Q: The target is a DNA-binding MarR family transcriptional regulator from Prosthecobacter.

Target sequence: MNLQIEIIRILREAVGHPLLLSVLRAQVDVRVRPRPLKAVVDDALSNLSAKGYIIESPNELDDADPYYQLDEKGEAFAAKQRL

Starting nanobody, numbered sequentially along the chain: QVQLQESGGGLVQAGGSLRLSCAASGSTSSIVAMGWYRQAPGKEREFVAGISRSGRPRYADSVKGRFTISRDNDTVYLQMNSLKPEDTAVYYCAANSVDRGPSGRVELYWGQGTQVTVSS

A: All the structures and outcomes here are computed, and none has been confirmed by experiment.

Q: The first round combines M34Y, N96W and V106E in the binder. Is this variant predicted to lose affinity?

A: Yes, a great deal, and no reliable pose emerges. In the starting design, Met34 in CDR1 grazes target Leu61. In CDR3, Asn96 contacts that leucine and hydrogen-bonds to target Asn59, while Val106 rests against target Leu20 and Tyr67. Bulky rings near Leu61 or a charge beside Leu20 could each be disruptive.

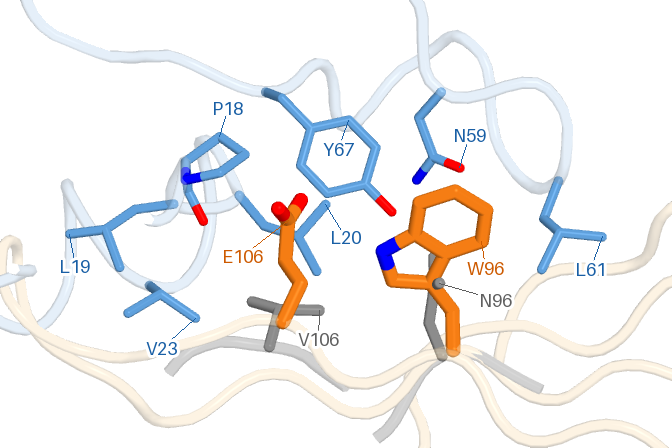
V106E and N96W laid onto the earlier pose near target Leu20, Asn59, Leu61 and Tyr67, with old side chains gray, new ones orange and target residues blue. Only one of the repeated predictions is pictured each time, with dashes for its possible hydrogen bonds; a bond that most other predictions lack is treated as absent in the text.

Q: Would G104M with V106M be a gain or a loss for binding?

A: Neither, by the prediction, so the parent sequence stays. In CDR3, Met104 lies against target Glu13, Leu19, Val23 and Gln27, where glycine made only glancing contact. Met106 keeps valine's partners and adds target Leu19. Covering more of this largely hydrophobic patch brings no evident benefit.

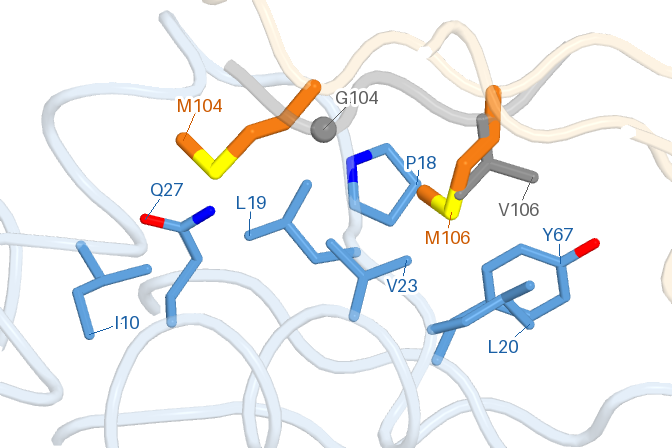
G104M and V106M with target Leu19, Leu20, Val23, Gln27 and Tyr67.

Q: Should R58N be kept for affinity maturation?

A: Yes, it is predicted to boost binding, and it enters the parent sequence. Arg58 in CDR2 formed a salt bridge with target Asp63 and lay along Glu60 and Asp62. Asparagine gives those up but still touches Asp63 and hydrogen-bonds to the Glu60 backbone. Binder Ile51 also gains a backbone-to-backbone hydrogen bond with target Leu61, so the shorter side chain may let the two chains settle closer.

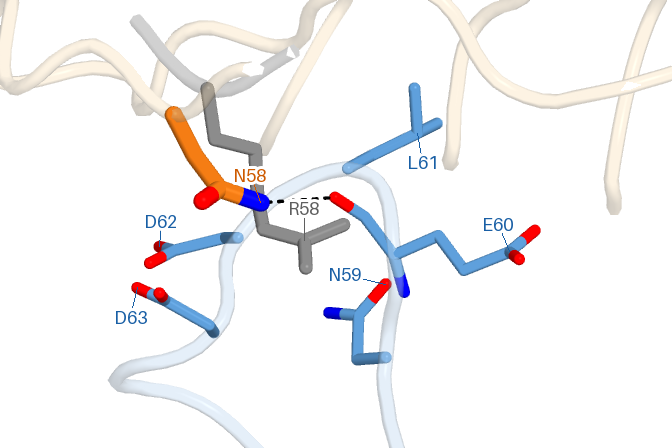
R58N beside target Glu60, Leu61, Asp62 and Asp63.

Q: Claim: a variant with G35S, G50D and R105G binds about as well as the parent sequence. True or false?

A: False; its predicted binding is far worse, and the mutations are dropped. Binder Gly35 and Gly50 both bordered target Leu61, and Arg105 lay against target His17. In a different pose, Ser35 brushes target Leu37, Asp50 hydrogen-bonds to the target Ala39 backbone, and Gly105 has no steady partner. Replacing the glycines may take away room that Leu61 needs.

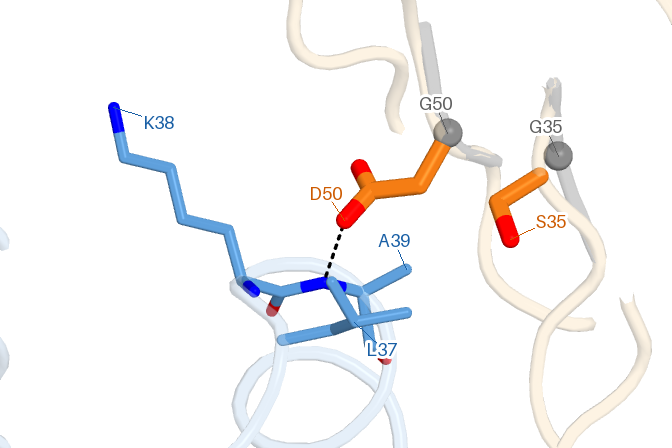
G50D and G35S near target Leu37, Lys38 and Ala39, with the old binder laid onto the new pose.

Q: Do N58R, N96L and R105D together cost affinity?

A: Yes, predicted affinity falls, so the parent sequence stands. Arg58 regains its salt bridge to target Asp63, but the Ile51 backbone bond disappears. Leu96 meets target Leu20, giving up asparagine's Leu61 contact and hydrogen bonds to Asn59 and Tyr67. Asp105 hardly reaches target His17. Any of these could contribute.

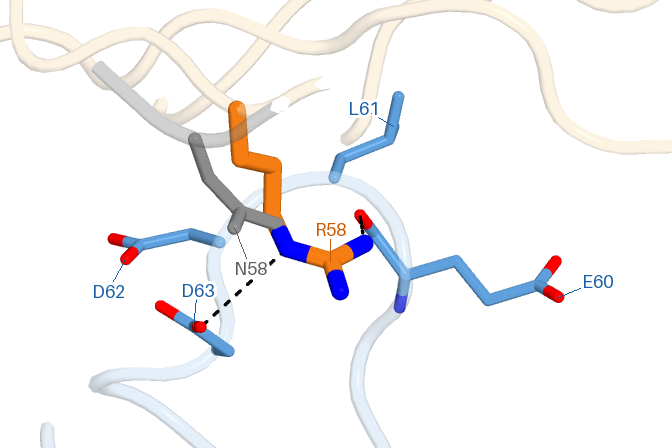
N58R next to target Glu60, Asp62 and Asp63.

Q: Would G35S, R56K and R105K add up to a gain or a loss?

A: A large predicted loss, with no dependable pose, so none is kept. Arg56 in CDR2 formed salt bridges with target Asp62 and Asp63, and Arg105 met target His17. Lysine preserves their charge but lacks arginine's flat, hydrogen-bonding tip. G35S has also appeared in a large loss before, so crowding of target Leu61 is another suspect.

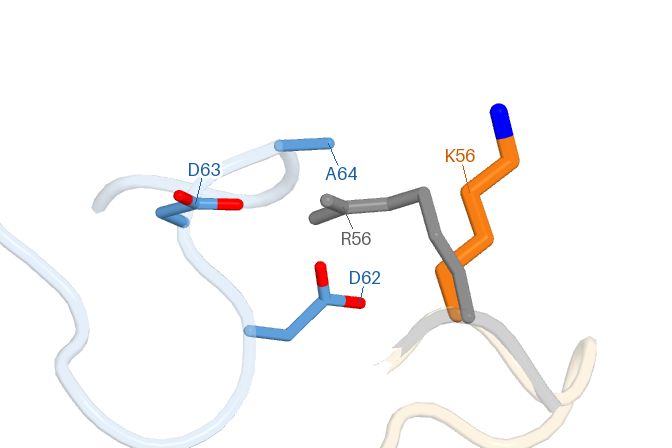
R56K laid onto the earlier pose beside target Asp62, Asp63 and Ala64.

Q: Do I51V and V106I belong in affinity maturation?

A: No, the pair is predicted to undermine binding. Ile106 adds target Leu19 and Val23 to valine's contacts, but Val51 loses the backbone bond to target Leu61. Binder Tyr37 also stops resting against target Glu60, and Asn58 against Asp63. A looser hold on that acidic loop may outweigh the extra hydrophobic contact.

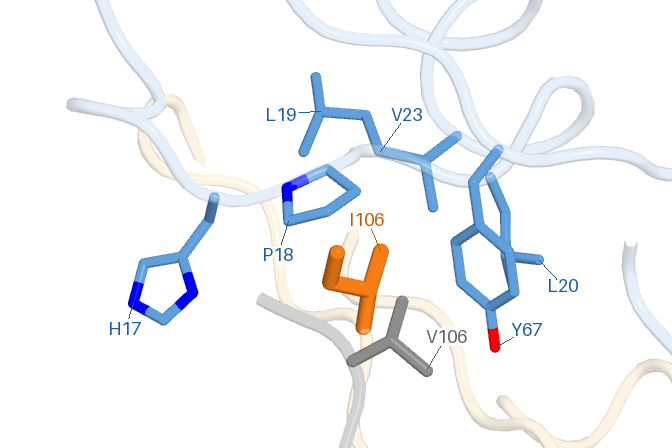
V106I among target Leu19, Leu20, Val23 and Tyr67.

Q: Claim: the S103Y variant and the parent sequence bind about equally. True or false?

A: True, as modelled, and the parent sequence is unchanged. Ser103 in CDR3 only skims target Leu19, whereas tyrosine reaches Glu13 and Ala14 on a target helix. That edge of the site seems to accept a ring without rewarding it.

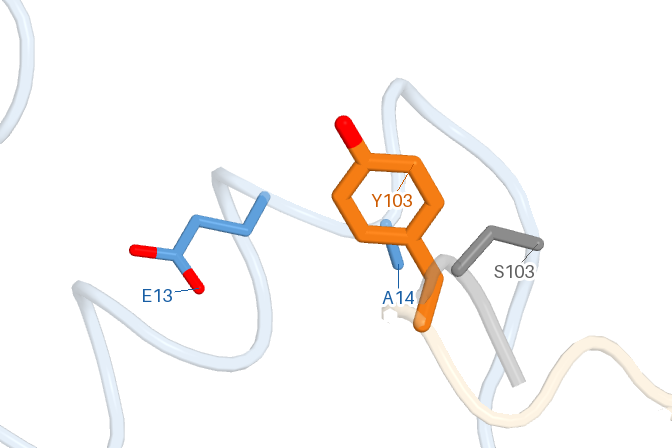
S103Y beside target Glu13 and Ala14.

Q: Does a variant carrying G35H and A95V lose affinity?

A: Yes, the predicted loss is severe and the pose is uncertain, so both are discarded. Binder Gly35 and Ala95 each lightly touch target Leu61. A ring and a branched side chain probably fill the hollow it occupies, though their effects cannot be separated.

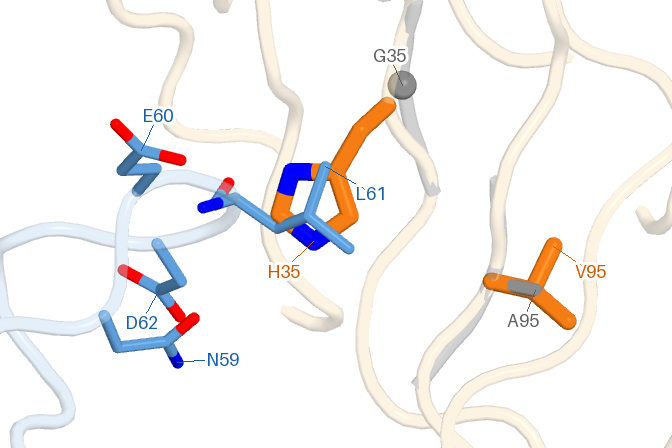
G35H and A95V laid onto the earlier pose near target Asn59, Glu60, Leu61 and Asp62.

Q: Would S52D, A95L and G104K bring a gain or a loss?

A: A steep predicted loss, with no trustworthy pose; the parent sequence remains. Ser52 in CDR2 sits against target Asp62, which could repel an aspartate. Leu95 adds bulk near target Leu61, and Lys104 brings a charge to where glycine skirted target Leu19 and Val23. Each is a plausible cause.

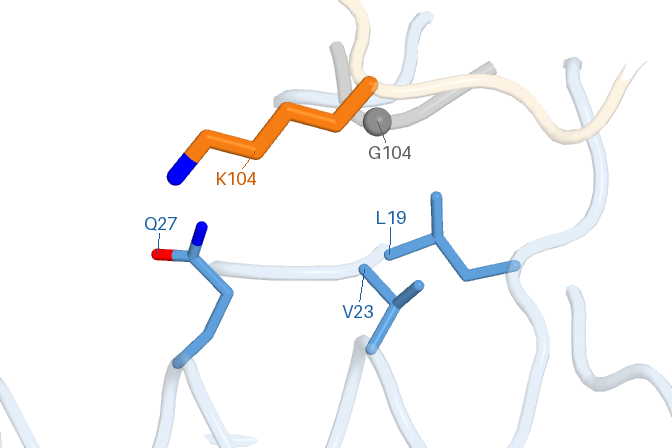
G104K laid onto the earlier pose near target Leu19, Val23 and Gln27.

Q: Should S103G, G104A and V106F be carried forward?

A: No, predicted binding weakens. Gly103 loses serine's faint contact with target Leu19, while Ala104 settles against it. Phe106 keeps target Tyr67 but leaves Leu20 for His17 and Pro18. Elsewhere, Asn96 shifts from target Leu61 to Leu20, Asn58 parts from Asp63, and the Ile51 backbone bond goes. The large ring may nudge the binder out of place.

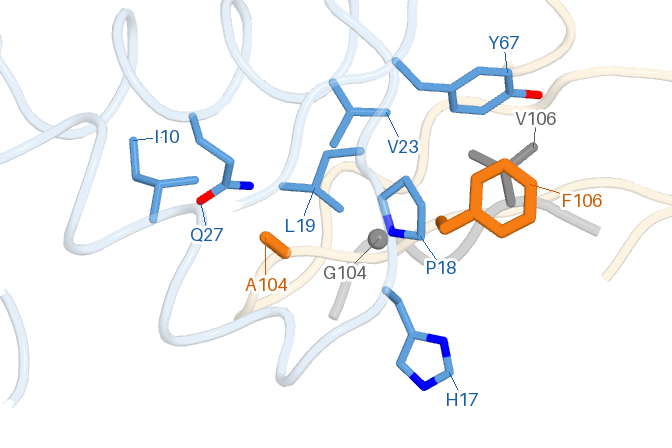
V106F and G104A with target His17, Pro18, Leu19 and Tyr67.

Q: Claim: P57T, N96L and R100Y leave binding about where the parent sequence has it. True or false?

A: False; the variant is predicted to bind better and becomes the parent sequence. Binder positions 57 and 100 have no steady target contact before or after. Leu96 trades asparagine's hydrogen bonds and Leu61 contact for a hydrophobic pairing with target Leu20. The Ile51 backbone bond and Arg56's bridge to target Asp63 are lost, so neither is indispensable. The leucine pairing may help, but N96L also featured in an earlier loss, and indirect effects of the other mutations remain possible.

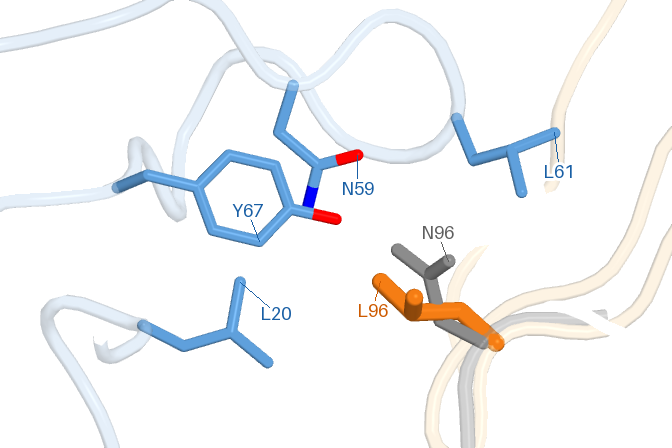
N96L among target Leu20, Asn59, Leu61 and Tyr67.

Q: Is affinity lost with R56V and A94T?

A: Yes, predicted affinity drops sharply and no convincing pose remains, so neither stays. Arg56 forms a salt bridge with target Asp62 and leans on Ala64, and valine cannot supply its charge or reach. Thr94 enlarges another small residue bordering target Leu61. Either might be responsible.

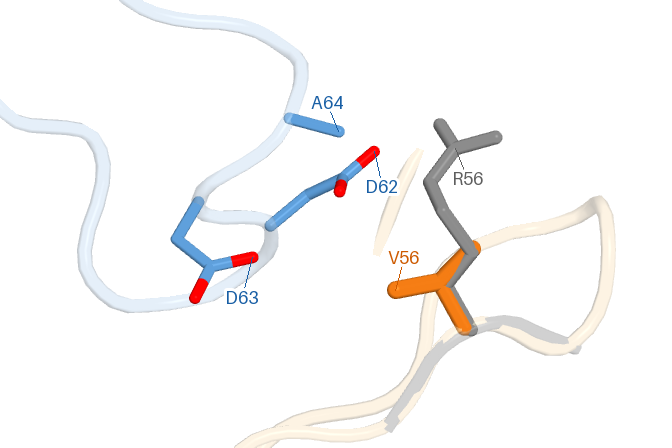
R56V laid onto the earlier pose near target Asp62, Asp63 and Ala64.

Q: Would S97A be a gain or a loss?

A: Neither is predicted, and the parent sequence keeps serine. This CDR3 position makes no lasting target contact with either side chain. Binder Val106 slips away from target Tyr67 without apparent cost, suggesting that contact is dispensable.

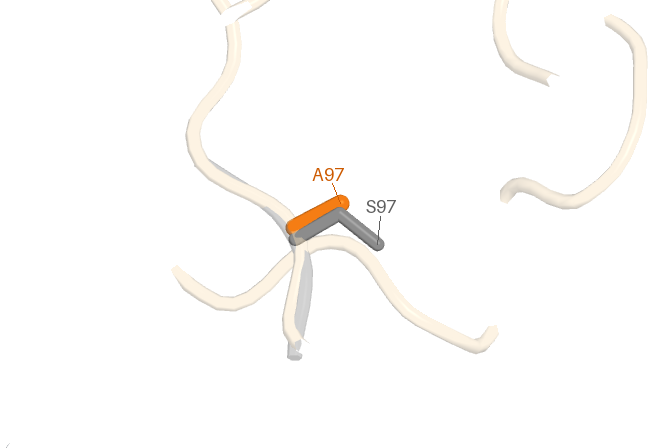
S97A, with no target residue close enough to be drawn.

Q: Should N58R and S103L go into affinity maturation?

A: They are optional, since predicted binding is about the same, and they are left out. Arg58 keeps the hydrogen bond to the target Glu60 backbone, adds contacts along the loop and forms a salt bridge with Asp63. Leu103 reaches target Glu13, where serine brushed Ala14 and Leu19. Asparagine's earlier advantage may have depended on the Ile51 backbone bond, which the parent sequence now lacks.

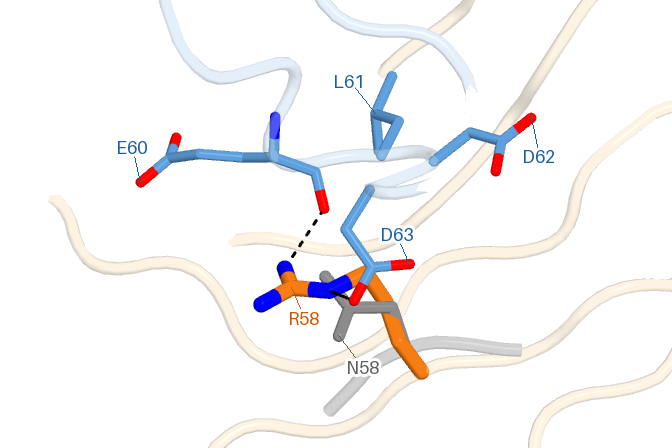
N58R alongside target Glu60, Asp62 and Asp63.

Q: Claim: the variant with P102S and V106A matches the parent sequence in binding. True or false?

A: False; it binds better in the prediction, and both mutations join the parent sequence. Ser102 loses proline's slight touch on target Gln27, and Ala106 keeps target Leu20 while releasing Tyr67. The contacts do not explain the gain. Removing a rigid proline or trimming the valine might let CDR3 sit more comfortably.

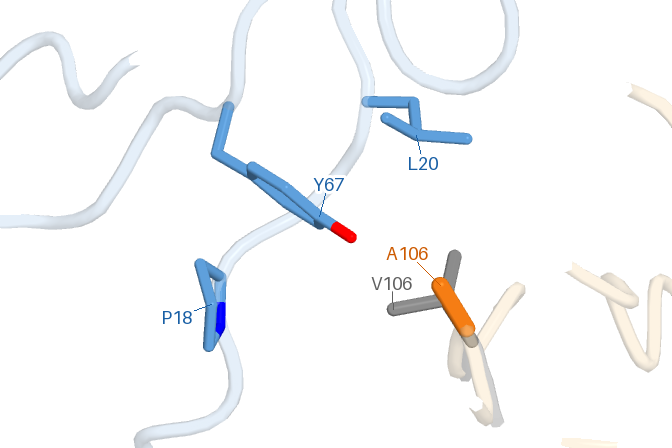
V106A near target Pro18, Leu20 and Tyr67.

Q: Do A94D, G104A and R105I reduce affinity?

A: Yes, greatly in the prediction, so they are set aside. Asp94 presses on target Leu61, which loses its contact with binder Tyr37. Ala104 stays peripheral, Ile105 still meets target His17, and Tyr100 gains target Val23. A charge against the hydrophobic Leu61 looks the likeliest cause, although it is not tested alone.

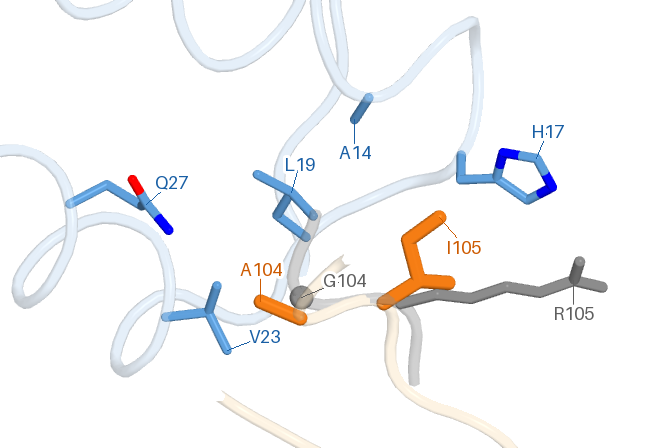
G104A and R105I with target His17, Leu19, Val23 and Gln27.

Q: Would N58K be a gain or a loss?

A: Neither, as computed, so asparagine stays. Lysine adds a salt bridge to target Asp63 and a contact with Glu60, while keeping the hydrogen bond to the Glu60 backbone. Asparagine, arginine and lysine all make that bond, and extra positive charge here shows no benefit.

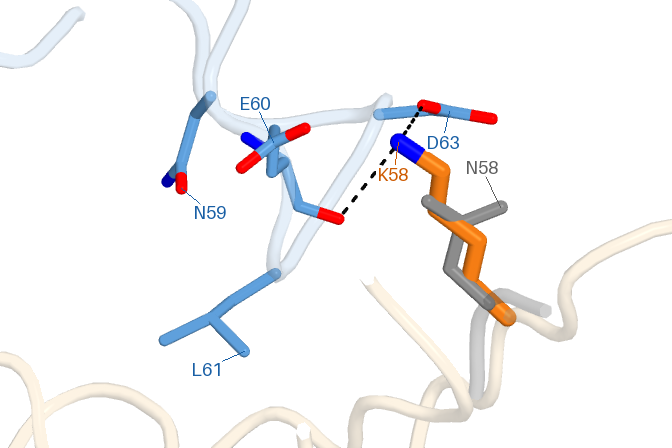
N58K beside target Glu60, Leu61 and Asp63.

Q: Which design comes out best overall?

A: The one carrying P57T, R58N, N96L, R100Y, P102S and V106A. It is predicted to bind far better than the starting nanobody, with a confidently modelled interface.

Its sequence: QVQLQESGGGLVQAGGSLRLSCAASGSTSSIVAMGWYRQAPGKEREFVAGISRSGRTNYADSVKGRFTISRDNDTVYLQMNSLKPEDTAVYYCAALSVDYGSSGRAELYWGQGTQVTVSS

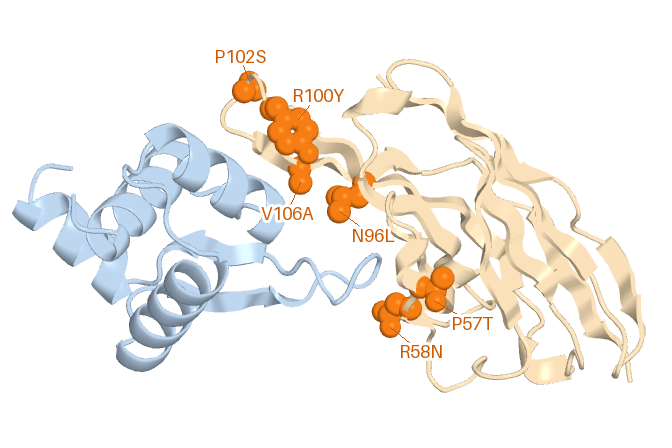
The whole final complex, with the target pale blue, the binder pale orange and side chains that differ from the start as orange spheres.

Q: What does this target want from a binder?

A: The predictions favor a snug fit around the target loop from Glu60 to Ala64. Binder Ala33 and the framework aromatics Tyr37 and Phe47 cradle target Leu61, and Tyr37 hydrogen-bonds to Glu60. These are never mutated, so their role is read from the structure. Nearby, binder Gly35, Gly50, Ala94 and Ala95 seem best left small and uncharged. Every variant enlarging one of them fares far worse, though always with other mutations present.

Along the loop's acidic stretch, the favored binder has neutral Ser52 and positive Arg56 against target Asp62. Position 58 supplies a hydrogen bond to the Glu60 backbone, for which asparagine is enough.

On the target's neighboring patch, the predictions favor modest hydrophobic side chains from CDR3: Leu96 and Ala106 against Leu20, and Val98 against Val23. Arg105 covers target His17, and every variant replacing it does worse, again never in isolation.

The things to avoid are bulk or charge around target Leu61, an acid facing Asp62, and the loss of binder Arg56. Larger side chains at binder positions 103, 104 and 106 add contacts, but no variant carrying them improves predicted binding.